# Refining a minibinder against quinol monooxygenase YgiN

The starting design was an 89-residue helical minibinder, modelled against a largely helical face of its target, the quinol monooxygenase YgiN from Micromonospora.

Target sequence: MLKIKVSRVRPDKVEQLRAWLAEATRRADEIRETFVNEGVTHEQGFILETTNGPVFVYAVESADYEAAARAFQESPFPIDAEHKAVLAEVLDGEVNVPLLLDVRL

Starting design: SKNLQRYKKKAQKIIREFNKKLKNVPKDKKSQFKYLDELEKALDKLADDTKDKLGKDYDKQKKFIKLYIEVARKAVEKGLLPKYMSETR

Structure prediction before any mutation:
């Protein structure tokens, strides 16, 4: 199951988010350990500049997104705690982006 | 390992119960630091009770608890503890 989430980024916090994503990428082995606990197989994220300000686009592949989201929220891993702390500081609300096409095998 | 996975699931359950309790914690920083002290104590007790099963992983998990709580304490200092605890993927 693929889930995409779009969140507004505080304009003065874009570089903080960019720096964190680069750091998280360098720590990919730690992230892979969290995937076992969360049931995640792939994650991607990028920052998109728009006329309404910067947004963080985050995609996650998992068998059960609700369970993965809960496991992240409740995660005992330090890297997930660090991630949550950055998100709490830099994000400014989720953008409602309705799916217009959703096709599976 | 199976023992580490079982430990992680128990730690997650503790964090889940503390997330539920946060609603009842007064919003002042002193109360929120006390809440985190209690969470740290609960996580430390779990790790200590599981020490033999964790083996070589024990020291790493104790370090993880310290780092986890340090991050949460910084969130208290910034006035972000509820938002921090509620973040999802």
């Amino acid at each position: 199951m693929l889930k995409i989430k779009v969140s507004r980024v505080r304009p003065d916090k874009v570089e903080q988010l960019r720096a964190w994503l680069a750091e998280a990428t360098r720590r990919a082995d730690e992230i892979r350990e969290t995937f076992v606990n969360e049931g995640v197989t792939h994650e991607q994220g990028f920052i998109l500049e728009t006329t309404n300000g910067p947004v963080f686009v985050y995609a996650v592949e998992s068998a059960d997104y609700e369970a993965a989201a809960r496991a992240f929220q409740e995660s005992p891993f330090p890297i997930d705690a660090e991630h949550k702390a950055v998100l709490a500081e830099v994000l400014d609300g989720e953008v409602n982006v309705p799916l217009l096409l959703d096709v599976r095998l | 390992s199976k023992n580490l996975q079982r430990y992680k699931k128990k730690a997650q359950k503790i964090i889940r119960e503390f997330n539920k309790k946060l609603k009842n914690v007064p919003k002042d920083k002193k109360s929120q630091f006390k809440y985190l002290d209690e969470l740290e104590k609960a996580l430390d007790k779990l790790a200590d009770d599981t020490k033999d099963k964790l083996g070589k992983d024990y020291d790493k998990q104790k370090k993880f608890i310290k780092l986890y709580i340090e991050v949460a304490r910084k969130a208290v200092e910034k006035g972000l503890l509820p938002k921090y605890m509620s973040e999802t993927r």

All structures and outcomes described here were computed rather than measured.

The binder's helix 1 lay along target residues E74 to F77. Helix 3 covered target P78, A81 and E82, flanked by salt bridges to target E33 and E89. Helix 4 and the tail met the target helix around K84 to A88, and the binder's last residue, R89, reached toward target Y58 and F72. Each round made one or two swaps in the binder, always starting from the best design so far.

## Round 1: R89→Y

There was reason to expect that R89→Y made binding much weaker. The arginine had formed salt bridges with target E38, E43 and D80 and a hydrogen bond with target Y58. The variant could not be placed reliably, so its contacts were unknown. A broad, rigid ring may have fitted poorly where a flexible chain had been. The swap was dropped.

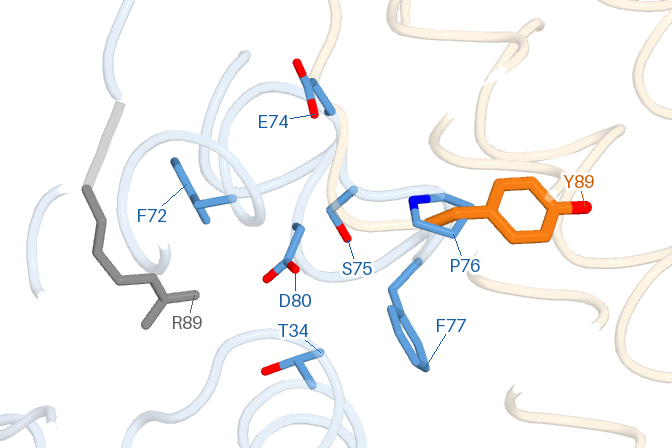
R89→Y laid onto the earlier pose near target F72, F77 and D80, with the old side chain gray, the new one orange and target residues blue. Here and below, any dashes link polar atoms that lie close in one sampled model; the description keeps to bonds found in a majority of the models.

## Round 2: K83→R

With K83→R, the modelled complex seemed far more loosely bound. In helix 4, the lysine had donated hydrogen bonds to the backbone of target A88 and L91, despite the nearby positive charge of target R10. No dependable pose emerged for the variant. Arginine kept the charge, but its wider head may have been harder to accommodate there. The binder retained K83.

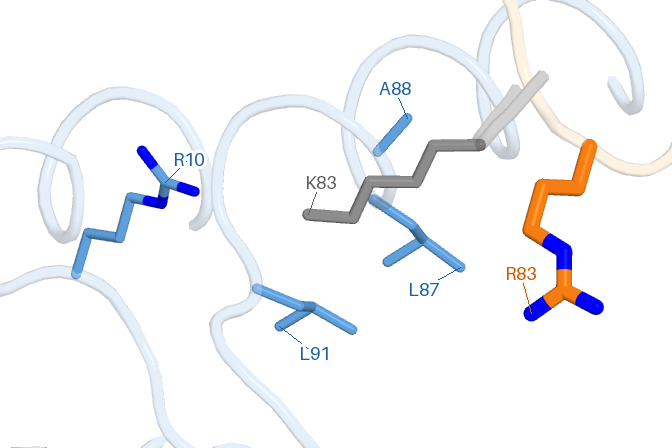
K83→R overlaid on the earlier pose, beside target R10, A88 and L91.

## Round 3: K8→Y

Placing K8→Y in the starting design shifted predicted binding strongly for the better. The lysine, in helix 1, had rested against target F77. Tyrosine kept that contact, reached target P76 and hydrogen-bonded to target E33. It probably suited this patch by offering a ring to the nonpolar residues and a hydroxyl to the carboxylate.

Elsewhere, binder F64, Y68 and R89 gained contact with target F77, P76 and V40, respectively, while R89 lost its salt bridge to target D80. This became the best design so far.

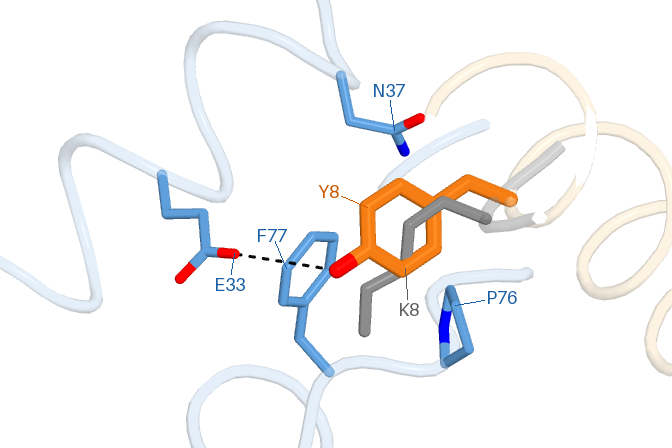
K8→Y with target E33, N37, P76 and F77.

## Round 4: I15→F

The binder with I15→F was predicted to be a much weaker hit than the best design so far. Isoleucine in helix 1 had touched target E74 and P76, and phenylalanine added S75. Other contacts appeared too, but binder E87 lost its packing against target A88, and binder R89 parted from target V40. The larger ring may have shifted how the binder sat, and it was not kept.

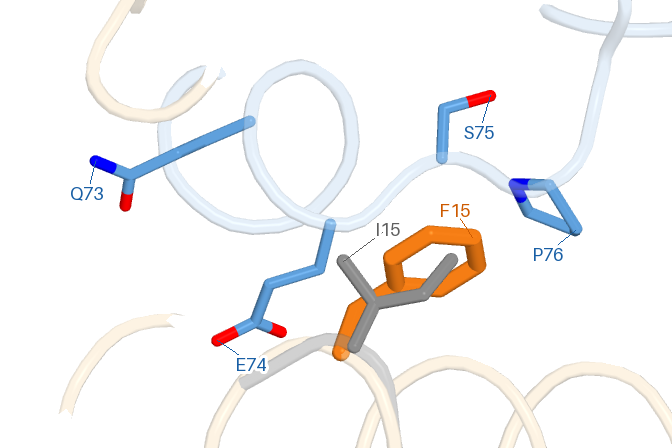
I15→F beside target E74, S75 and P76.

## Round 5: K78→I and R89→Y

Together, K78→I and R89→Y were expected to weaken binding greatly. The first removed the helix 3 charge that had paired with target E89, and the second removed the tail's partner for target E38 and E43. The resulting pose was too uncertain to interpret. Since R89→Y had already fared badly alone, the effect of K78→I could not be judged. Both were discarded.

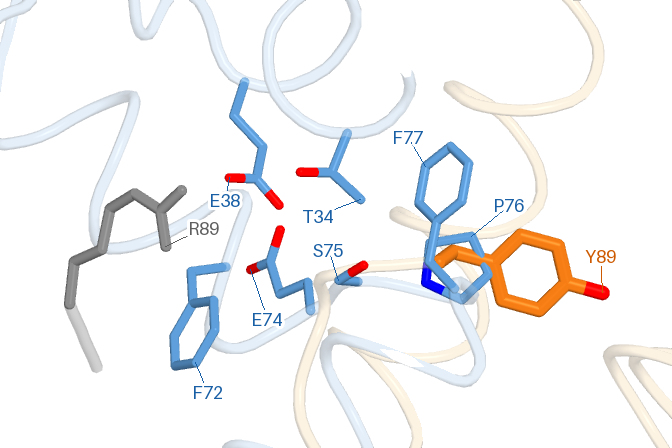
R89→Y superimposed on the earlier pose, near target E38, F72 and F77.

## Round 6: E87→I

With E87→I, the computed complex appeared much more loosely held. The tail glutamate had lain against target K84, L87 and A88 and hydrogen-bonded to the A88 backbone. Isoleucine kept those neighbours and added target F72, but the hydrogen bond disappeared. Helix 3 also lost the salt bridge from K60 to target E33 and its contacts with target P76 and F77. That wider loosening may explain the cost in this background. The swap was set aside.

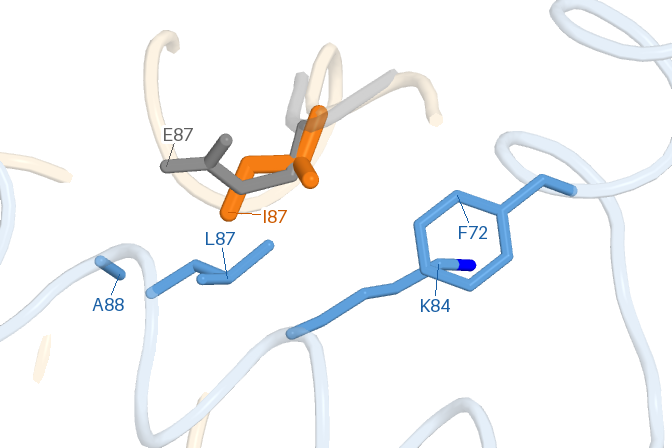
E87→I among target F72, K84, L87 and A88.

## Round 7: I15→R and S86→Y

Introducing I15→R and S86→Y moved predicted binding sharply for the worse. One put a charge where isoleucine had met target E74 and P76. The other enlarged a helix 4 residue whose backbone had hydrogen-bonded to target Q73. Crowding was plausible at either site, but without a trustworthy pose or separate tests, neither swap could be blamed. Neither was kept.

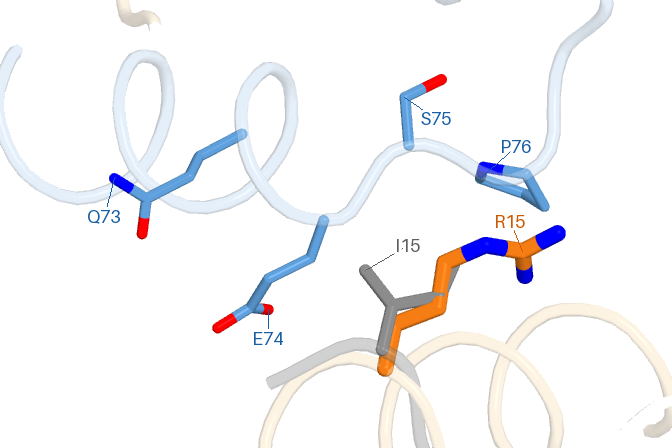
I15→R near target Q73, E74, S75 and P76.

## Round 8: R89→L

The R89→L binder was a far weaker predicted hit than the best design so far. Besides forming salt bridges, the arginine had nestled against target V40, A69 and F72. Leucine could in principle supply similar nonpolar contact, yet no convincing binding arrangement was found. Whether shape or lost charge mattered more was unresolved, and arginine stayed.

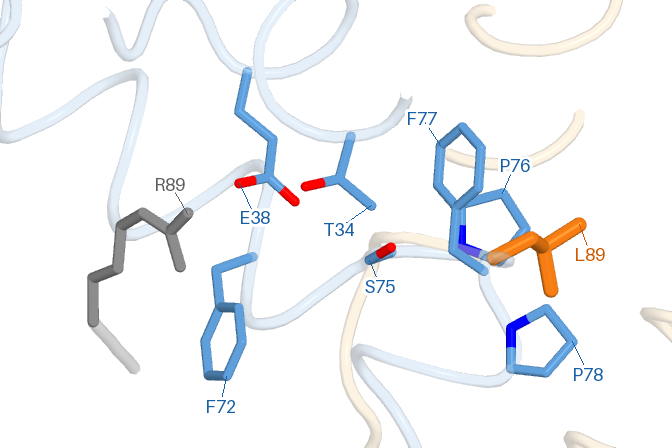
R89→L laid onto the earlier pose, near target T34, E38 and F72.

## Round 9: F64→V and L67→K

The predictions gave reason to expect much weaker binding from F64→V with L67→K. In helix 3, phenylalanine had spanned target F77 and P78, whereas valine reached only P78. Lysine kept leucine's contact with target P78 and also touched E82. Reduced nonpolar cover, a charge beside the proline, or both may have been responsible. The pair was rejected.

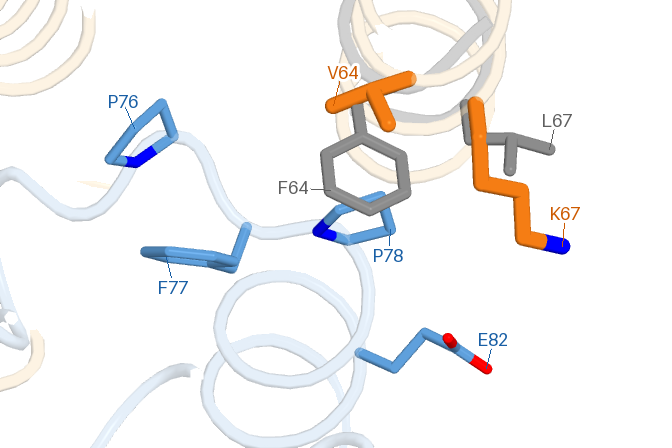
F64→V and L67→K facing target F77, P78 and E82.

## Round 10: M85→Y

With M85→Y, the modelled complex seemed more loosely bound. The methionine, in helix 4, had only grazed target Q73 and K84. In the variant, the backbone hydrogen bond to target Q73 came from binder Y85 instead of S86. This exchange did not clearly explain the decline. Methionine was retained.

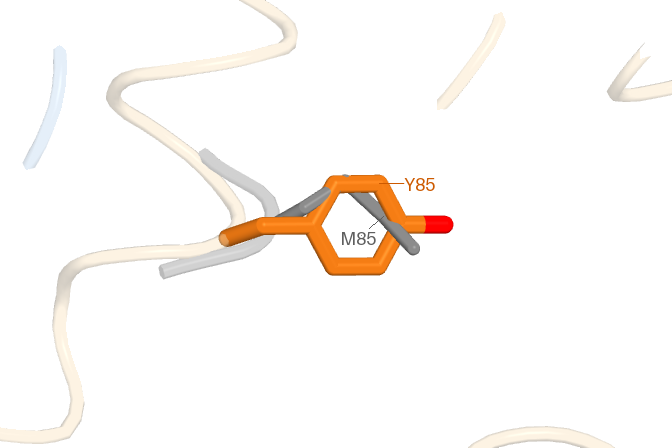
M85→Y, with no target residue near enough to be drawn.

## Round 11: Y8→Q

Placed in the best design so far, Y8→Q shifted predicted binding unfavorably. Glutamine still touched target F77 but lost the contact with P76 and the hydrogen bond to E33. The binder's tail also lost hydrogen bonds to target A88 and Y65. Tyrosine had now outperformed both lysine and glutamine, suggesting that its ring and hydroxyl mattered, and it stayed.

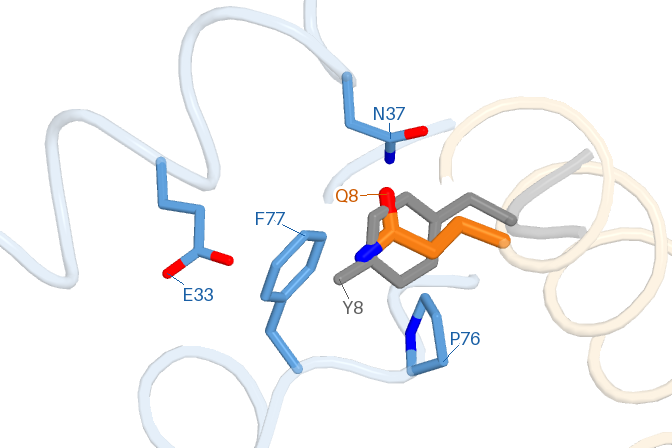
Y8→Q with target E33, P76 and F77.

## Round 12: F64→Y

The binder with F64→Y was predicted to be a stronger hit than the best design so far. The ring still covered target F77 and P78, while the added hydroxyl hydrogen-bonded to target E33. The gain probably came from adding a polar contact without giving up nonpolar ones. Binder Y64 was carried forward alongside Y8.

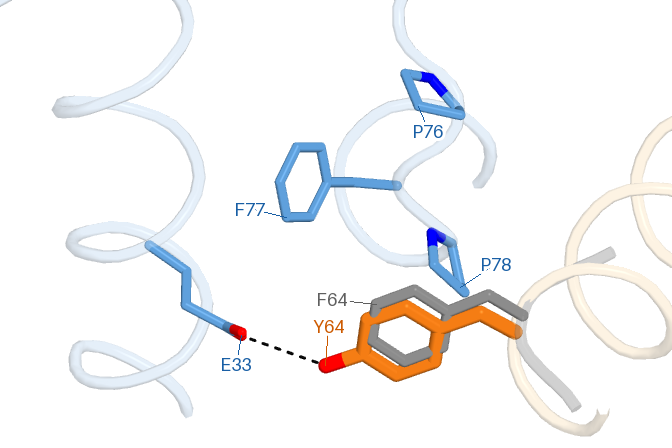
F64→Y beside target E33, F77 and P78.

## Round 13: Y84→M and E87→I

There was reason to expect that Y84→M with E87→I made binding stronger. Methionine in helix 4 met the same target residues as tyrosine had: A81, K84 and A85. Isoleucine lay against target K84, L87 and A88, without glutamate's hydrogen bond. Binder Y8 also gained contact with target N37, and binder L80 with target A88.

E87→I had fared badly in round 6, but this time helix 3 kept its contacts. Flexible methionine may have helped isoleucine settle, or binder Y64 may have steadied the interface, so neither swap could be credited alone. Both were carried forward.

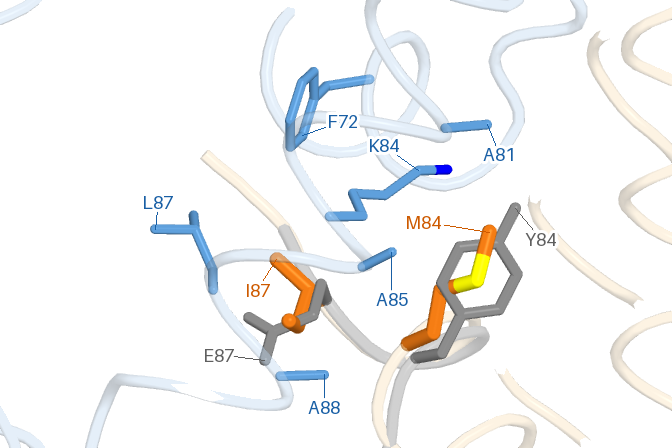
Y84→M and E87→I along target A81, K84, A85, L87 and A88.

## Round 14: L80→F

With L80→F, the computed complex seemed about as tightly bound as before. Leucine in helix 4 had touched target A88 and E89, and phenylalanine extended to A85 as well. The site apparently had room for a ring but gained little from it, so leucine remained.

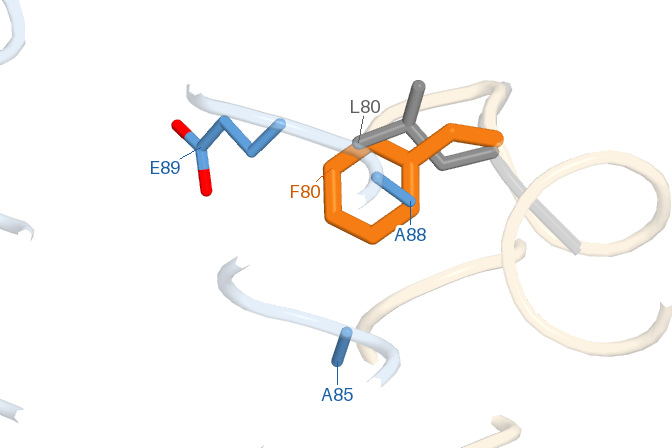
L80→F next to target A85, A88 and E89.

## Round 15: R16→N

Introducing R16→N left predicted binding roughly where it was. Asparagine in helix 1 stayed against target E74 but could not preserve arginine's salt bridge. That bridge may have contributed little, as is common when water competes for the charges. The swap was not adopted.

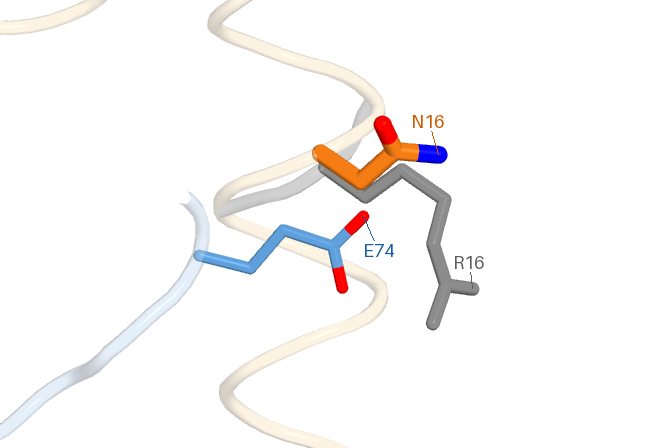
R16→N beside target E74.

## Round 16: R16→Y and R89→V

The binder with R16→Y and R89→V was predicted to be comparable to the best design so far. Tyrosine touched target E74 without a salt bridge. Valine gave up the bridges to target E38 and E43 but sat against Y58, Y65, A69 and F72, keeping the backbone hydrogen bond to Y65. Binder T88 took over the backbone bond to target K5.

A charge at binder position 89 therefore seemed dispensable in this setting. Compact valine may have fitted where tyrosine and leucine had not, although the background and accompanying swap also differed. The pair was not carried forward.

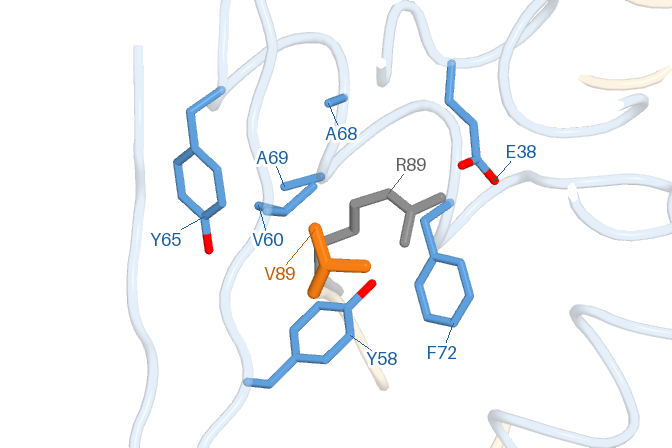
R89→V among target E38, Y58, Y65, A69 and F72.

## The final design and what the target wants

The overall best design came from round 13 and carried K8→Y, F64→Y, Y84→M and E87→I. Its interface was confidently modelled, and its predicted binding was far better than at the start.

Final design: SKNLQRYYKKAQKIIREFNKKLKNVPKDKKSQFKYLDELEKALDKLADDTKDKLGKDYDKQKKYIKLYIEVARKAVEKGLLPKMMSITR

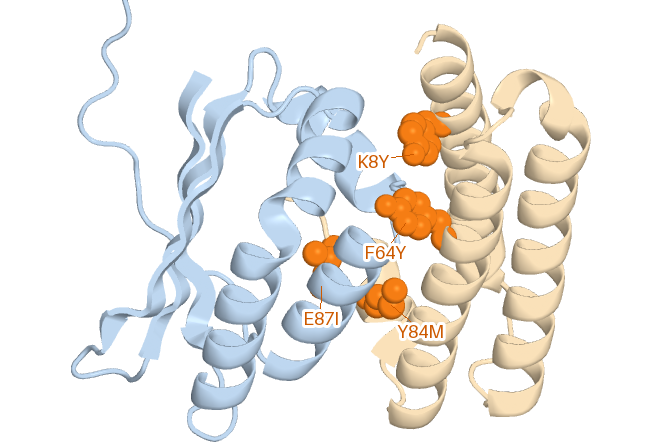
The whole final complex, with the target pale blue, the binder pale orange and side chains that differ from the start as orange spheres.

The predictions favor tyrosines at binder positions 8 and 64, with rings against the target's P76 to P78 loop and a hydroxyl within reach of target E33. In the final model, Y64 supplied that hydrogen bond, while Y8 lay against target N37 and F77. Along the target helix from A81 to A88, they favor nonpolar methionine and isoleucine together at binder positions 84 and 87.

They also favor keeping binder I15, K83 and M85, with arginine at 89 or possibly valine. Positions 16 and 80 appear more tolerant. The changes to avoid, on these predictions, are phenylalanine at 15, arginine at 83, tyrosine at 85, tyrosine or leucine at 89, and shrinking residue 64 while putting a charge at 67.